A largely helical protein surface that mixes small nonpolar side chains with hydroxyl, amide and charged groups poses a double problem: a binder must cover enough of it to displace water, while compensating the polar groups it buries. The site considered here, on a BadM/Rrf2 family transcriptional regulator from Sporomusaceae, is such a surface, and the binder is an 82-residue miniprotein. All structures are computed, and each effect on binding is inferred from a structure prediction model's assessment of the interface, not measured.

Target sequence: MQFNQATDYAFRVIIHLAELPEGELANSQAIAEEQNIPIGFLQKIMRSLVKGELVKSYRGVDGGFVLATSAEKISLLDVIEVMEGPLDLQRCLKEESACTKGCNAKCPVHTSLAVIQANFTKALSEVNFAGLVGKYKEER

Starting binder sequence: GPDFARLSPRSQRFLRREVREQLGPAPEPFSKPILRLQVEAAQIYLDIRYERARRRGASPEIIRAIERLRESGAEARRELDQ

Computed backbone of the complex, before any changes:
Amino acid sequence: MQFNQATDYAFRVIIHLAELPEGELANSQAIAEEQNIPIGFLQKIMRSLVKGELVKSYRGVDGGFVLATSAEKISLLDVIEVMEGPLDLQRCLKEESACTKGCNAKCPVHTSLAVIQANFTKALSEVNFAGLVGKYKEER
Amino acid sequence: GPDFARLSPRSQRFLRREVREQLGPAPEPFSKPILRLQVEAAQIYLDIRYERARRRGASPEIIRAIERLRESGAEARRELDQ
Repeated sequence: MQFNQATDYAFRVIIHLAELPEGELANSQAIAEEQNIPIGFLQKIMRSLVKGELVKSYRGVDGGFVLATSAEKISLLDVIEVMEGPLDLQRCLKEESACTKGCNAKCPVHTSLAVIQANFTKALSEVNFAGLVGKYKEER
Repeated sequence: GPDFARLSPRSQRFLRREVREQLGPAPEPFSKPILRLQVEAAQIYLDIRYERARRRGASPEIIRAIERLRESGAEARRELDQ
């Protein structure tokens, strides 16, 4: 399983915002510099995170970004789904499933993989960014 | 198929709605072993949805609706374990 580069950067953005002191906003330029993310790429990521309701933006001279909810309410799965869309480990099976009523429907391998995918998705949903932020600070 | 047809109406509805939502295929032609796996996958996705709703403070109506779906899934699993 590989996530695209934007997803890796999105994780860094969420951690950065989770570490902000209460009441502070972060602007795109500051995030890009601190996290070593190309500014144009960061702006695209921020638009996705705002559309996905994980981040709020505020306009104006003192504007910037914050998490839309607390870090313990944001999971790895939440960020992945915003950046990648629904997780689908069986893409090749679904794309070739012109006969889903026949061969895929009868194959216990396909259905067993669906259970594995569900469990993998659940594992991602159980890791939140409050816990990750704590571990990140301890490793420093 | 005959295994799907022997399920209670509540369990048939659960499979049609939740399996189609998460897995795509209609459940009607599948045999009991396949139906069991499909219910298991659907139950896992319902658990994800339930915990996400609780964390985000969803309304009691939404929480109760998800709980009823989880009950239907458990019932379907018990019927298929016979």

The binder initially engages the target mainly through its third helix. Its Ile34, Leu37, Glu40, Ala41, Ile44, Tyr45 and Ile48 follow the target from Pro108 to Lys122, and its Arg52 and Arg56 form salt bridges with the target's Asp78, the former also with Glu81. Every variant is made from, and compared with, the best design so far, called the working design.

With p.Phe30Leu/p.Gln38Tyr, predicted affinity falls. In the binder's third helix, Tyr38 rests against the target's Thr111, which glutamine only grazed. However, loop residue 30 nearly loses the target's Ala105, and binder Ile34 leaves Pro108. The smaller leucine may cover this patch less well than an aromatic ring. The starting design is kept.

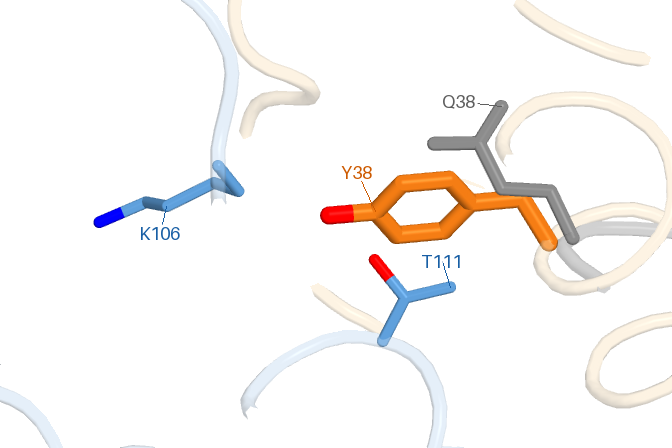
The p.Gln38Tyr substitution beside target Lys106 and Thr111, with the old side chain gray, the new one orange and target residues blue. In every panel, a dashed line is a polar contact in that particular model; the text counts only contacts that most of the models share.

The variant p.Leu23Phe/p.Pro25Ala/p.Leu37His is predicted to boost binding and becomes the working design. In the second helix, Phe23 settles on the target's Ala105 and Ala114, whereas leucine made only glancing contacts; loop residue Ala25 merely brushes the target. His37 retains leucine's packing on target Thr111 and Val115, adds Ser112 and hydrogen-bonds to Thr111. Both the added coverage and the polar pairing could contribute.

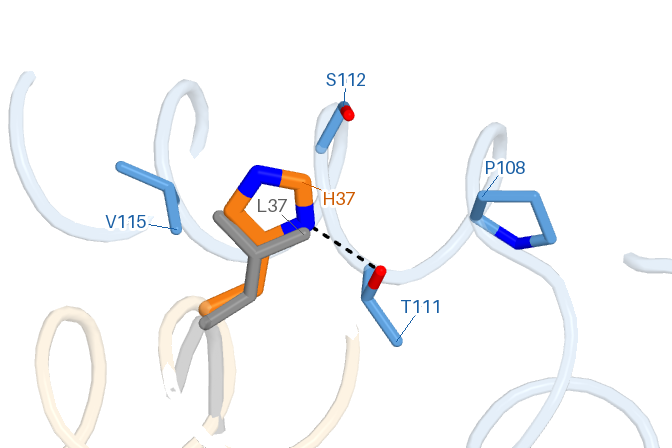
The p.Leu37His substitution among target Pro108, Thr111, Ser112 and Val115.

Predicted affinity rises again with p.His37Asp, which is carried forward. Aspartate gives up the target's Ser112 but preserves the hydrogen bond to Thr111 and the packing on Thr111 and Val115. Elsewhere, binder Phe23 gains target Thr111, while binder Ile44 loses Asn119. A compact carboxylate may simply be a better partner for the threonine hydroxyl than an imidazole.

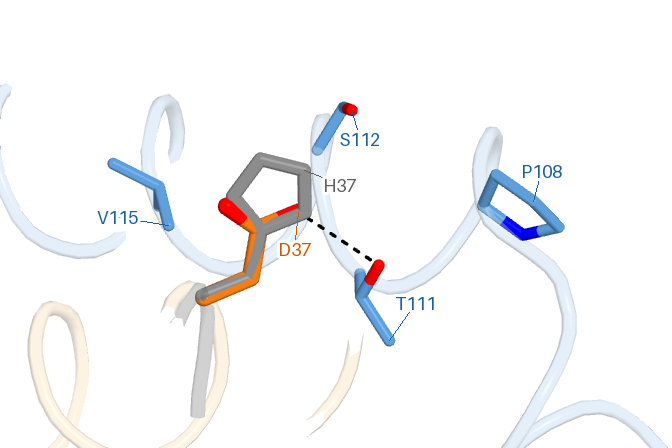
The p.His37Asp substitution with target Pro108, Thr111, Ser112 and Val115.

The combination p.Gln38Ala/p.Ala41Lys/p.Ile44Arg is predicted to be strongly deleterious and is discarded. No reliable binding mode emerges. In the working design, Gln38 hydrogen-bonds to the backbone of target Ala105, Ala41 meets Val115, and Ile44 lies on Ala118 and Lys122. Removing that bond while placing long cations on mostly nonpolar surface, near a target lysine, plausibly explains the loss.

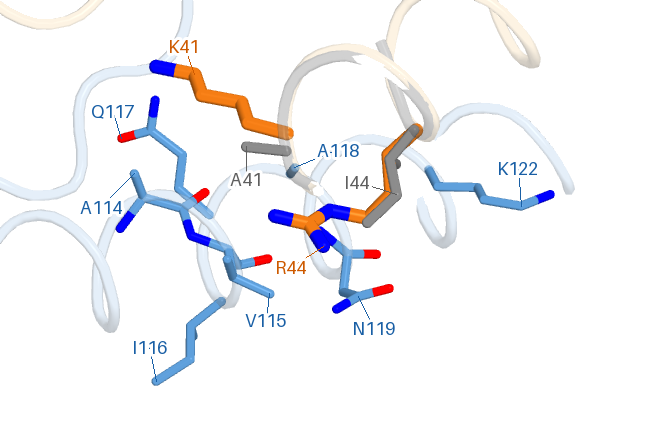
The p.Ile44Arg and p.Ala41Lys substitutions, laid onto the earlier pose, near target Val115, Ala118 and Lys122.

Reverting one position with p.Phe23Leu is predicted to diminish binding, so phenylalanine stays. Its ring lay against the target's Ala105 and Thr111, whereas leucine only skims Leu93. Binder Ile34 also loses target Pro108 and Thr111, and binder Gln38 loses its backbone hydrogen bond, suggesting that the ring steadies this whole end of the interface.

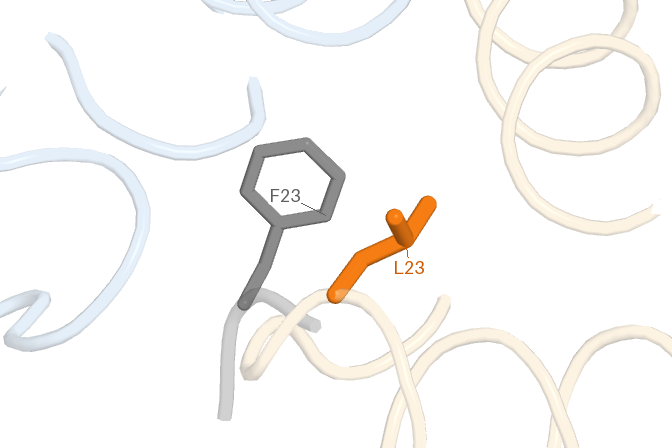
The p.Phe23Leu substitution, with the old binder laid onto the new pose and no target residue close enough to draw.

For p.Phe30Trp/p.Ala41Leu/p.Tyr45Asn, predicted affinity falls sharply, and the variant, which cannot be placed with confidence, is dropped. It enlarges the binder side chains facing target Ala105, Lys106 and Val115, and removes the tyrosine that covered Ala118 and Thr121 and hydrogen-bonded to Gln117. Crowding, lost coverage or both could be responsible.

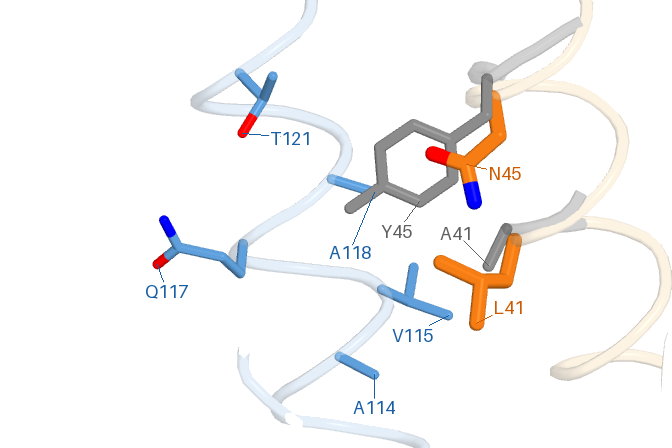
The p.Ala41Leu and p.Tyr45Asn substitutions facing target Ala114, Val115, Gln117, Ala118 and Thr121.

The variant p.Gln22His/p.Ala41Leu/p.Arg52Lys is predicted to be very harmful and is not retained. Residue 22 stays clear of the target. Leu41 adds target Ala114 to Val115 and some contacts appear elsewhere, but binder Ile34 loses its packing on Thr111, and Asp37 on both Thr111 and Val115. Lys52 pairs with target Asp78 but no longer Glu81. Leucine may wedge the helices apart, while lysine lacks the broad guanidinium group that spanned both carboxylates.

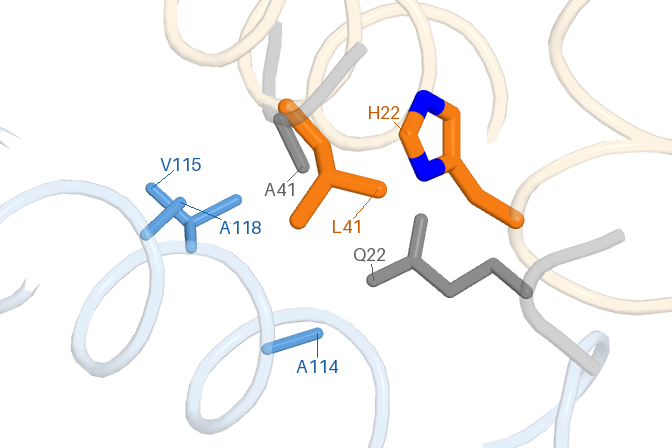
The p.Ala41Leu and p.Gln22His substitutions, shown with target Ala114, Val115 and Ala118.

Introducing p.Ile34Ser/p.Glu40Trp/p.Ile44Val is predicted to diminish binding severely, and the working design stands. The complex has no dependable geometry. Serine and valine shorten the isoleucines that covered target Lys106, Pro108 and Thr111 in one case, and Ala118 and Lys122 in the other, while tryptophan adds bulk where glutamate touched Val115. Any of these could spoil the fit.

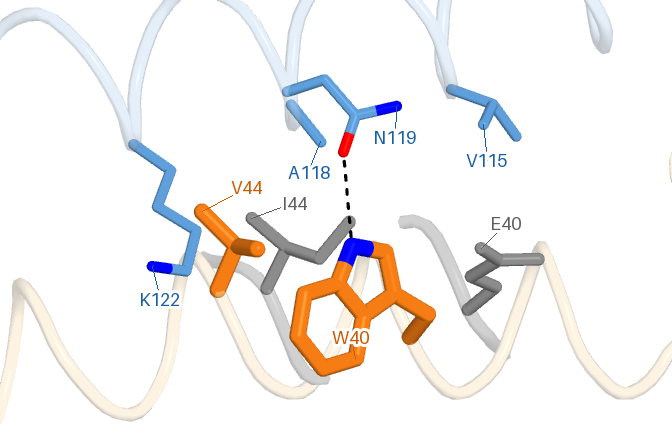
The p.Ile44Val and p.Glu40Trp substitutions near target Val115, Ala118, Asn119 and Lys122.

A steep fall in predicted affinity follows p.Asp37His/p.Ala41Gly/p.Arg52Met, which is rejected, its position on the target unresolved. Histidine was compatible with a bound pose earlier, so suspicion rests more on the other substitutions. Glycine removes the methyl group against target Val115 and tends to destabilize helices, and neutral methionine cannot form salt bridges with target Asp78 and Glu81.

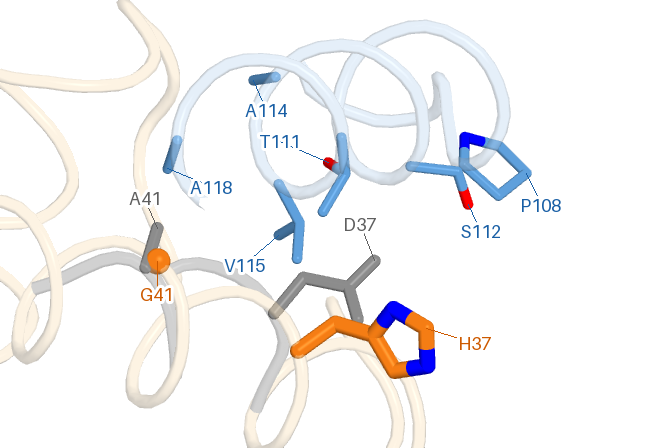
The p.Asp37His and p.Ala41Gly substitutions opposite target Thr111, Ser112, Ala114 and Val115.

On its own, p.Asp37Leu is predicted to be deleterious, and aspartate is kept. Leucine still packs against the target's Thr111 and Val115 but cannot hydrogen-bond, and binder Ile34 slips off Thr111. Because the two side chains are broadly similar in shape, the comparison suggests that the polar interaction matters more here than extra hydrophobicity.

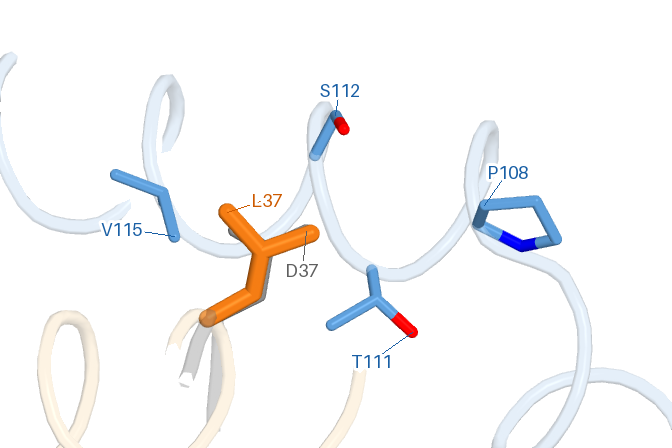
The p.Asp37Leu substitution beside target Pro108, Thr111, Ser112 and Val115.

With p.Phe23Val/p.Ile44Phe/p.Ile48Trp, predicted affinity drops greatly; no credible complex forms, and none of the substitutions is kept. Valine removes the ring that met target Ala105 and Thr111. Meanwhile, large aromatics replace the isoleucines lying on target Ala118, Thr121 and Lys122, where the closely apposed helices may leave too little room.

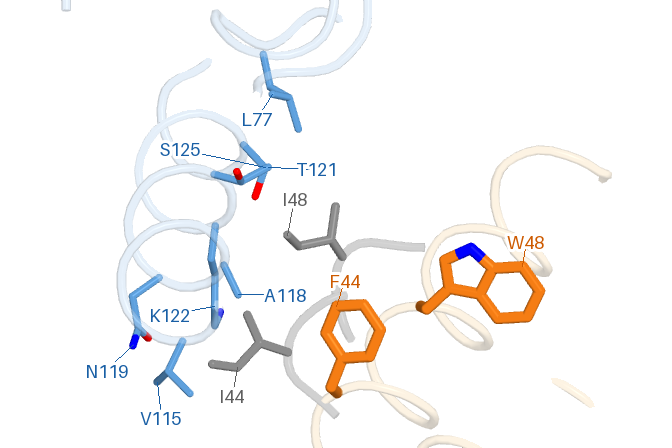
The p.Ile48Trp and p.Ile44Phe substitutions, laid onto the earlier pose, by target Ala118, Thr121, Lys122 and Ser125.

The pair p.Phe30Trp/p.Ile48Gln is predicted to be highly harmful and is set aside, again without a trustworthy pose. Tryptophan may overfill phenylalanine's place on target Ala105 and Lys106, and glutamine puts a polar amide where isoleucine packed on Thr121 and Lys122. Their contributions cannot be separated.

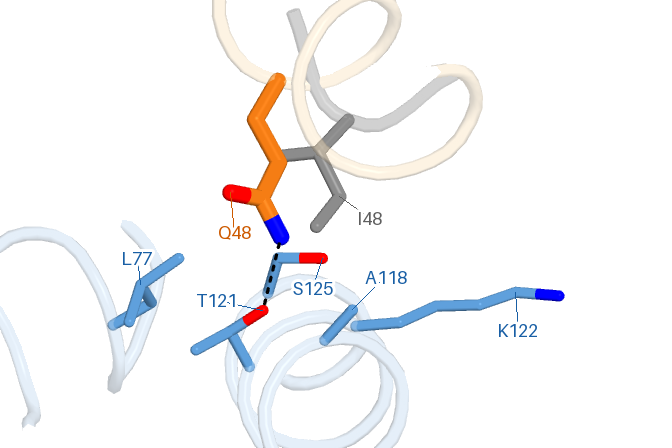
The p.Ile48Gln substitution among target Leu77, Ala118, Thr121, Lys122 and Ser125.

The variant p.Gln38His/p.Ala41Val is predicted to be beneficial and becomes the working design. His38 preserves glutamine's hydrogen bond to the backbone of target Ala105 and adds packing on Ala105 and Thr111. Val41 covers target Ala114 as well as Val115, and unlike in the Leu41 variant that yielded a pose, binder Asp37 keeps its contacts. Binder Phe23 trades target Thr111 for Asn104, and binder Tyr45 loses its hydrogen bond to Gln117. Modest increases in packing apparently outweigh that loss, though neither substitution can be credited alone.

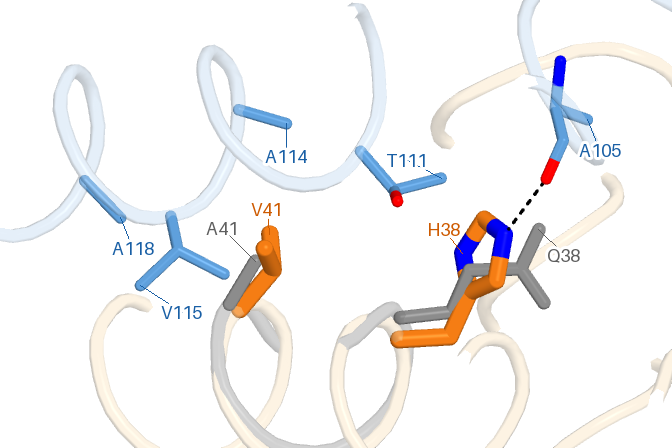
The p.Ala41Val and p.Gln38His substitutions against target Ala105, Thr111, Ala114 and Val115.

Predicted affinity is essentially unchanged by p.Gln22Leu/p.Pro29Glu/p.Arg56Tyr, which is not adopted. Leu22 hardly reaches the target's Gln90, and loop residue 29 remains out of contact. Tyr56 replaces arginine's salt bridge to target Asp78 with a hydrogen bond, and also packs on Lys73 and bonds to its backbone. These interactions may compensate for the lost charge pair.

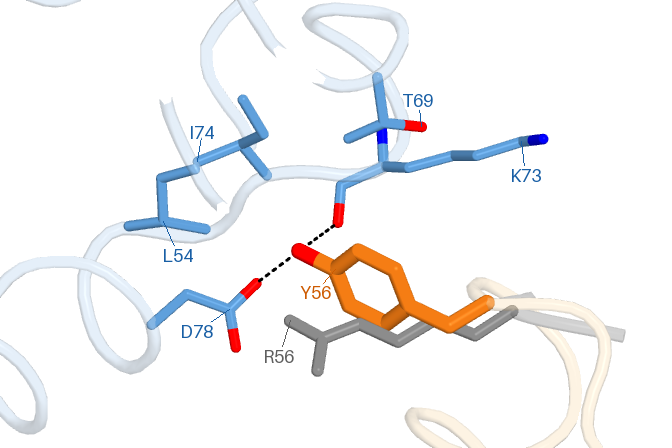
The p.Arg56Tyr substitution near target Leu54, Lys73, Ile74 and Asp78.

The variant p.Ser31Gly/p.Ala65Arg is predicted to be neutral, leaving the working design in place. Neither binder position, one in a loop and the other in the fourth helix, contacts the target steadily before or after substitution, which probably accounts for the indifference.

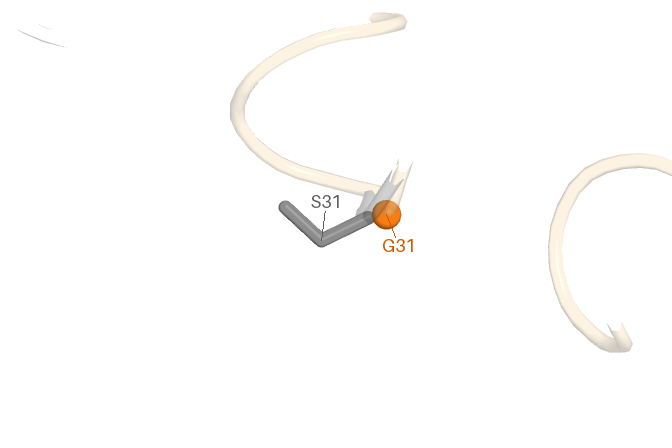
The p.Ser31Gly substitution, with no target residue near enough to draw.

The single substitution p.Ile48Phe is predicted to diminish binding greatly and is rejected. Isoleucine sat on the target's Thr121 and Lys122, whereas the ring meets Ser125 instead, and binder Arg56 loses its salt bridge to Asp78. Phenylalanine seems not to fit the same space, and may displace the neighboring charged end of the helix.

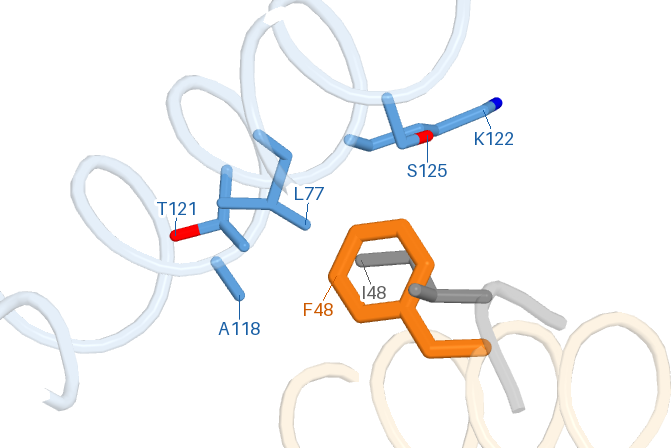
The p.Ile48Phe substitution with target Leu77, Ala118, Thr121, Lys122 and Ser125.

For p.Gly24Asn/p.Ile44Lys/p.Arg56Val, predicted affinity falls markedly, and the variant is discarded with its binding mode undefined. Loop residue Gly24 had only grazed the target's Lys101. Lys44 brings positive charge toward target Lys122 in place of isoleucine's nonpolar packing, and Val56 can offer Asp78 neither a salt bridge nor a side-chain hydrogen bond. Both are plausible causes.

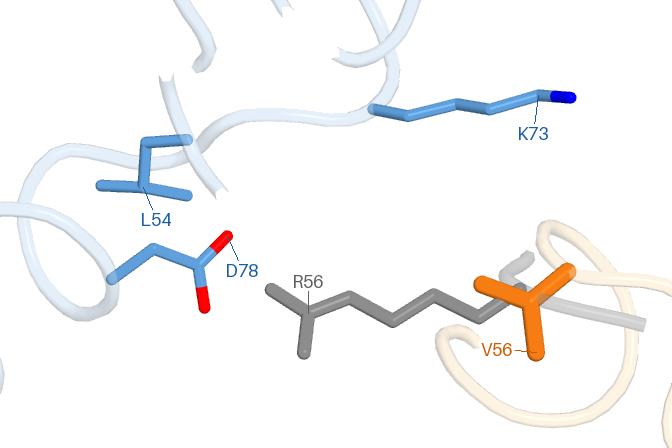
The p.Arg56Val substitution, laid onto the earlier pose, near target Leu54, Lys73 and Asp78.

Taken alone, p.Gln22Leu is predicted to be harmless but no improvement, so it is not kept. Neither side chain holds a steady target contact. Binder Phe23 shifts from target Asn104 to Ala114, and binder His38 releases Thr111, apparently with little net cost.

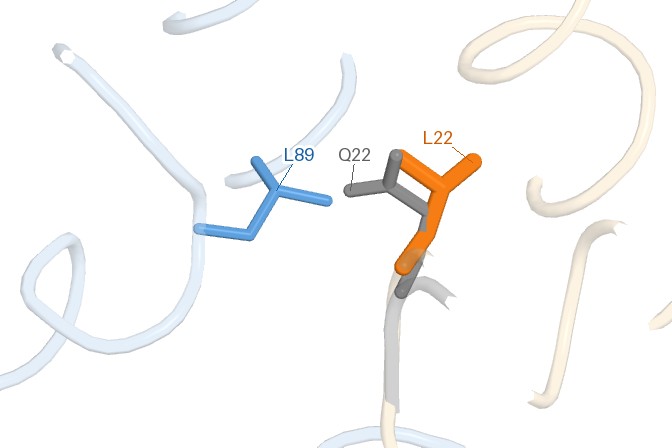
The p.Gln22Leu substitution near target Leu89.

The best design overall therefore carries p.Leu23Phe/p.Pro25Ala/p.Leu37Asp/p.Gln38His/p.Ala41Val. Its interface is modelled with confidence, and its predicted affinity is far above that of the starting binder.

Final binder sequence: GPDFARLSPRSQRFLRREVREQFGAAPEPFSKPILRDHVEVAQIYLDIRYERARRRGASPEIIRAIERLRESGAEARRELDQ

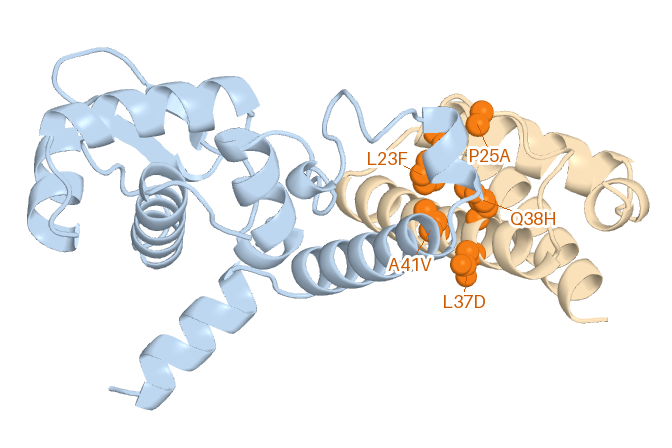
The final complex, with the target pale blue, the binder pale orange and side chains that differ from the start as orange spheres.

The predictions favor a closely fitted helix with polar anchors toward both ends. Around target Ala105 and Thr111, single substitutions support an aromatic ring at binder position 23 and a hydrogen-bonding residue at 37, preferably aspartate. Phe30 and Ile34 complete this patch, and His38, bonded to the target backbone, is favored jointly with Val41 over target Ala114 and Val115. Further along, binder Ile44, Tyr45 and Ile48 cover target Ala118, Thr121 and Lys122, with the clearest evidence for isoleucine at 48. Target Asp78 and Glu81 are served by binder Arg52, with Arg55 and Arg56 also pairing with Asp78; tyrosine appears tolerable at 56. Binder positions 22, 31 and 65 offer little in the variants examined.

The predictions argue directly against leucine at binder positions 23 or 37 and phenylalanine at 48. Less certainly, because these changes occur only in combinations, they disfavor glycine or long side chains at 41, positive charge or altered size at 44, replacement of Phe30, and loss of Arg52.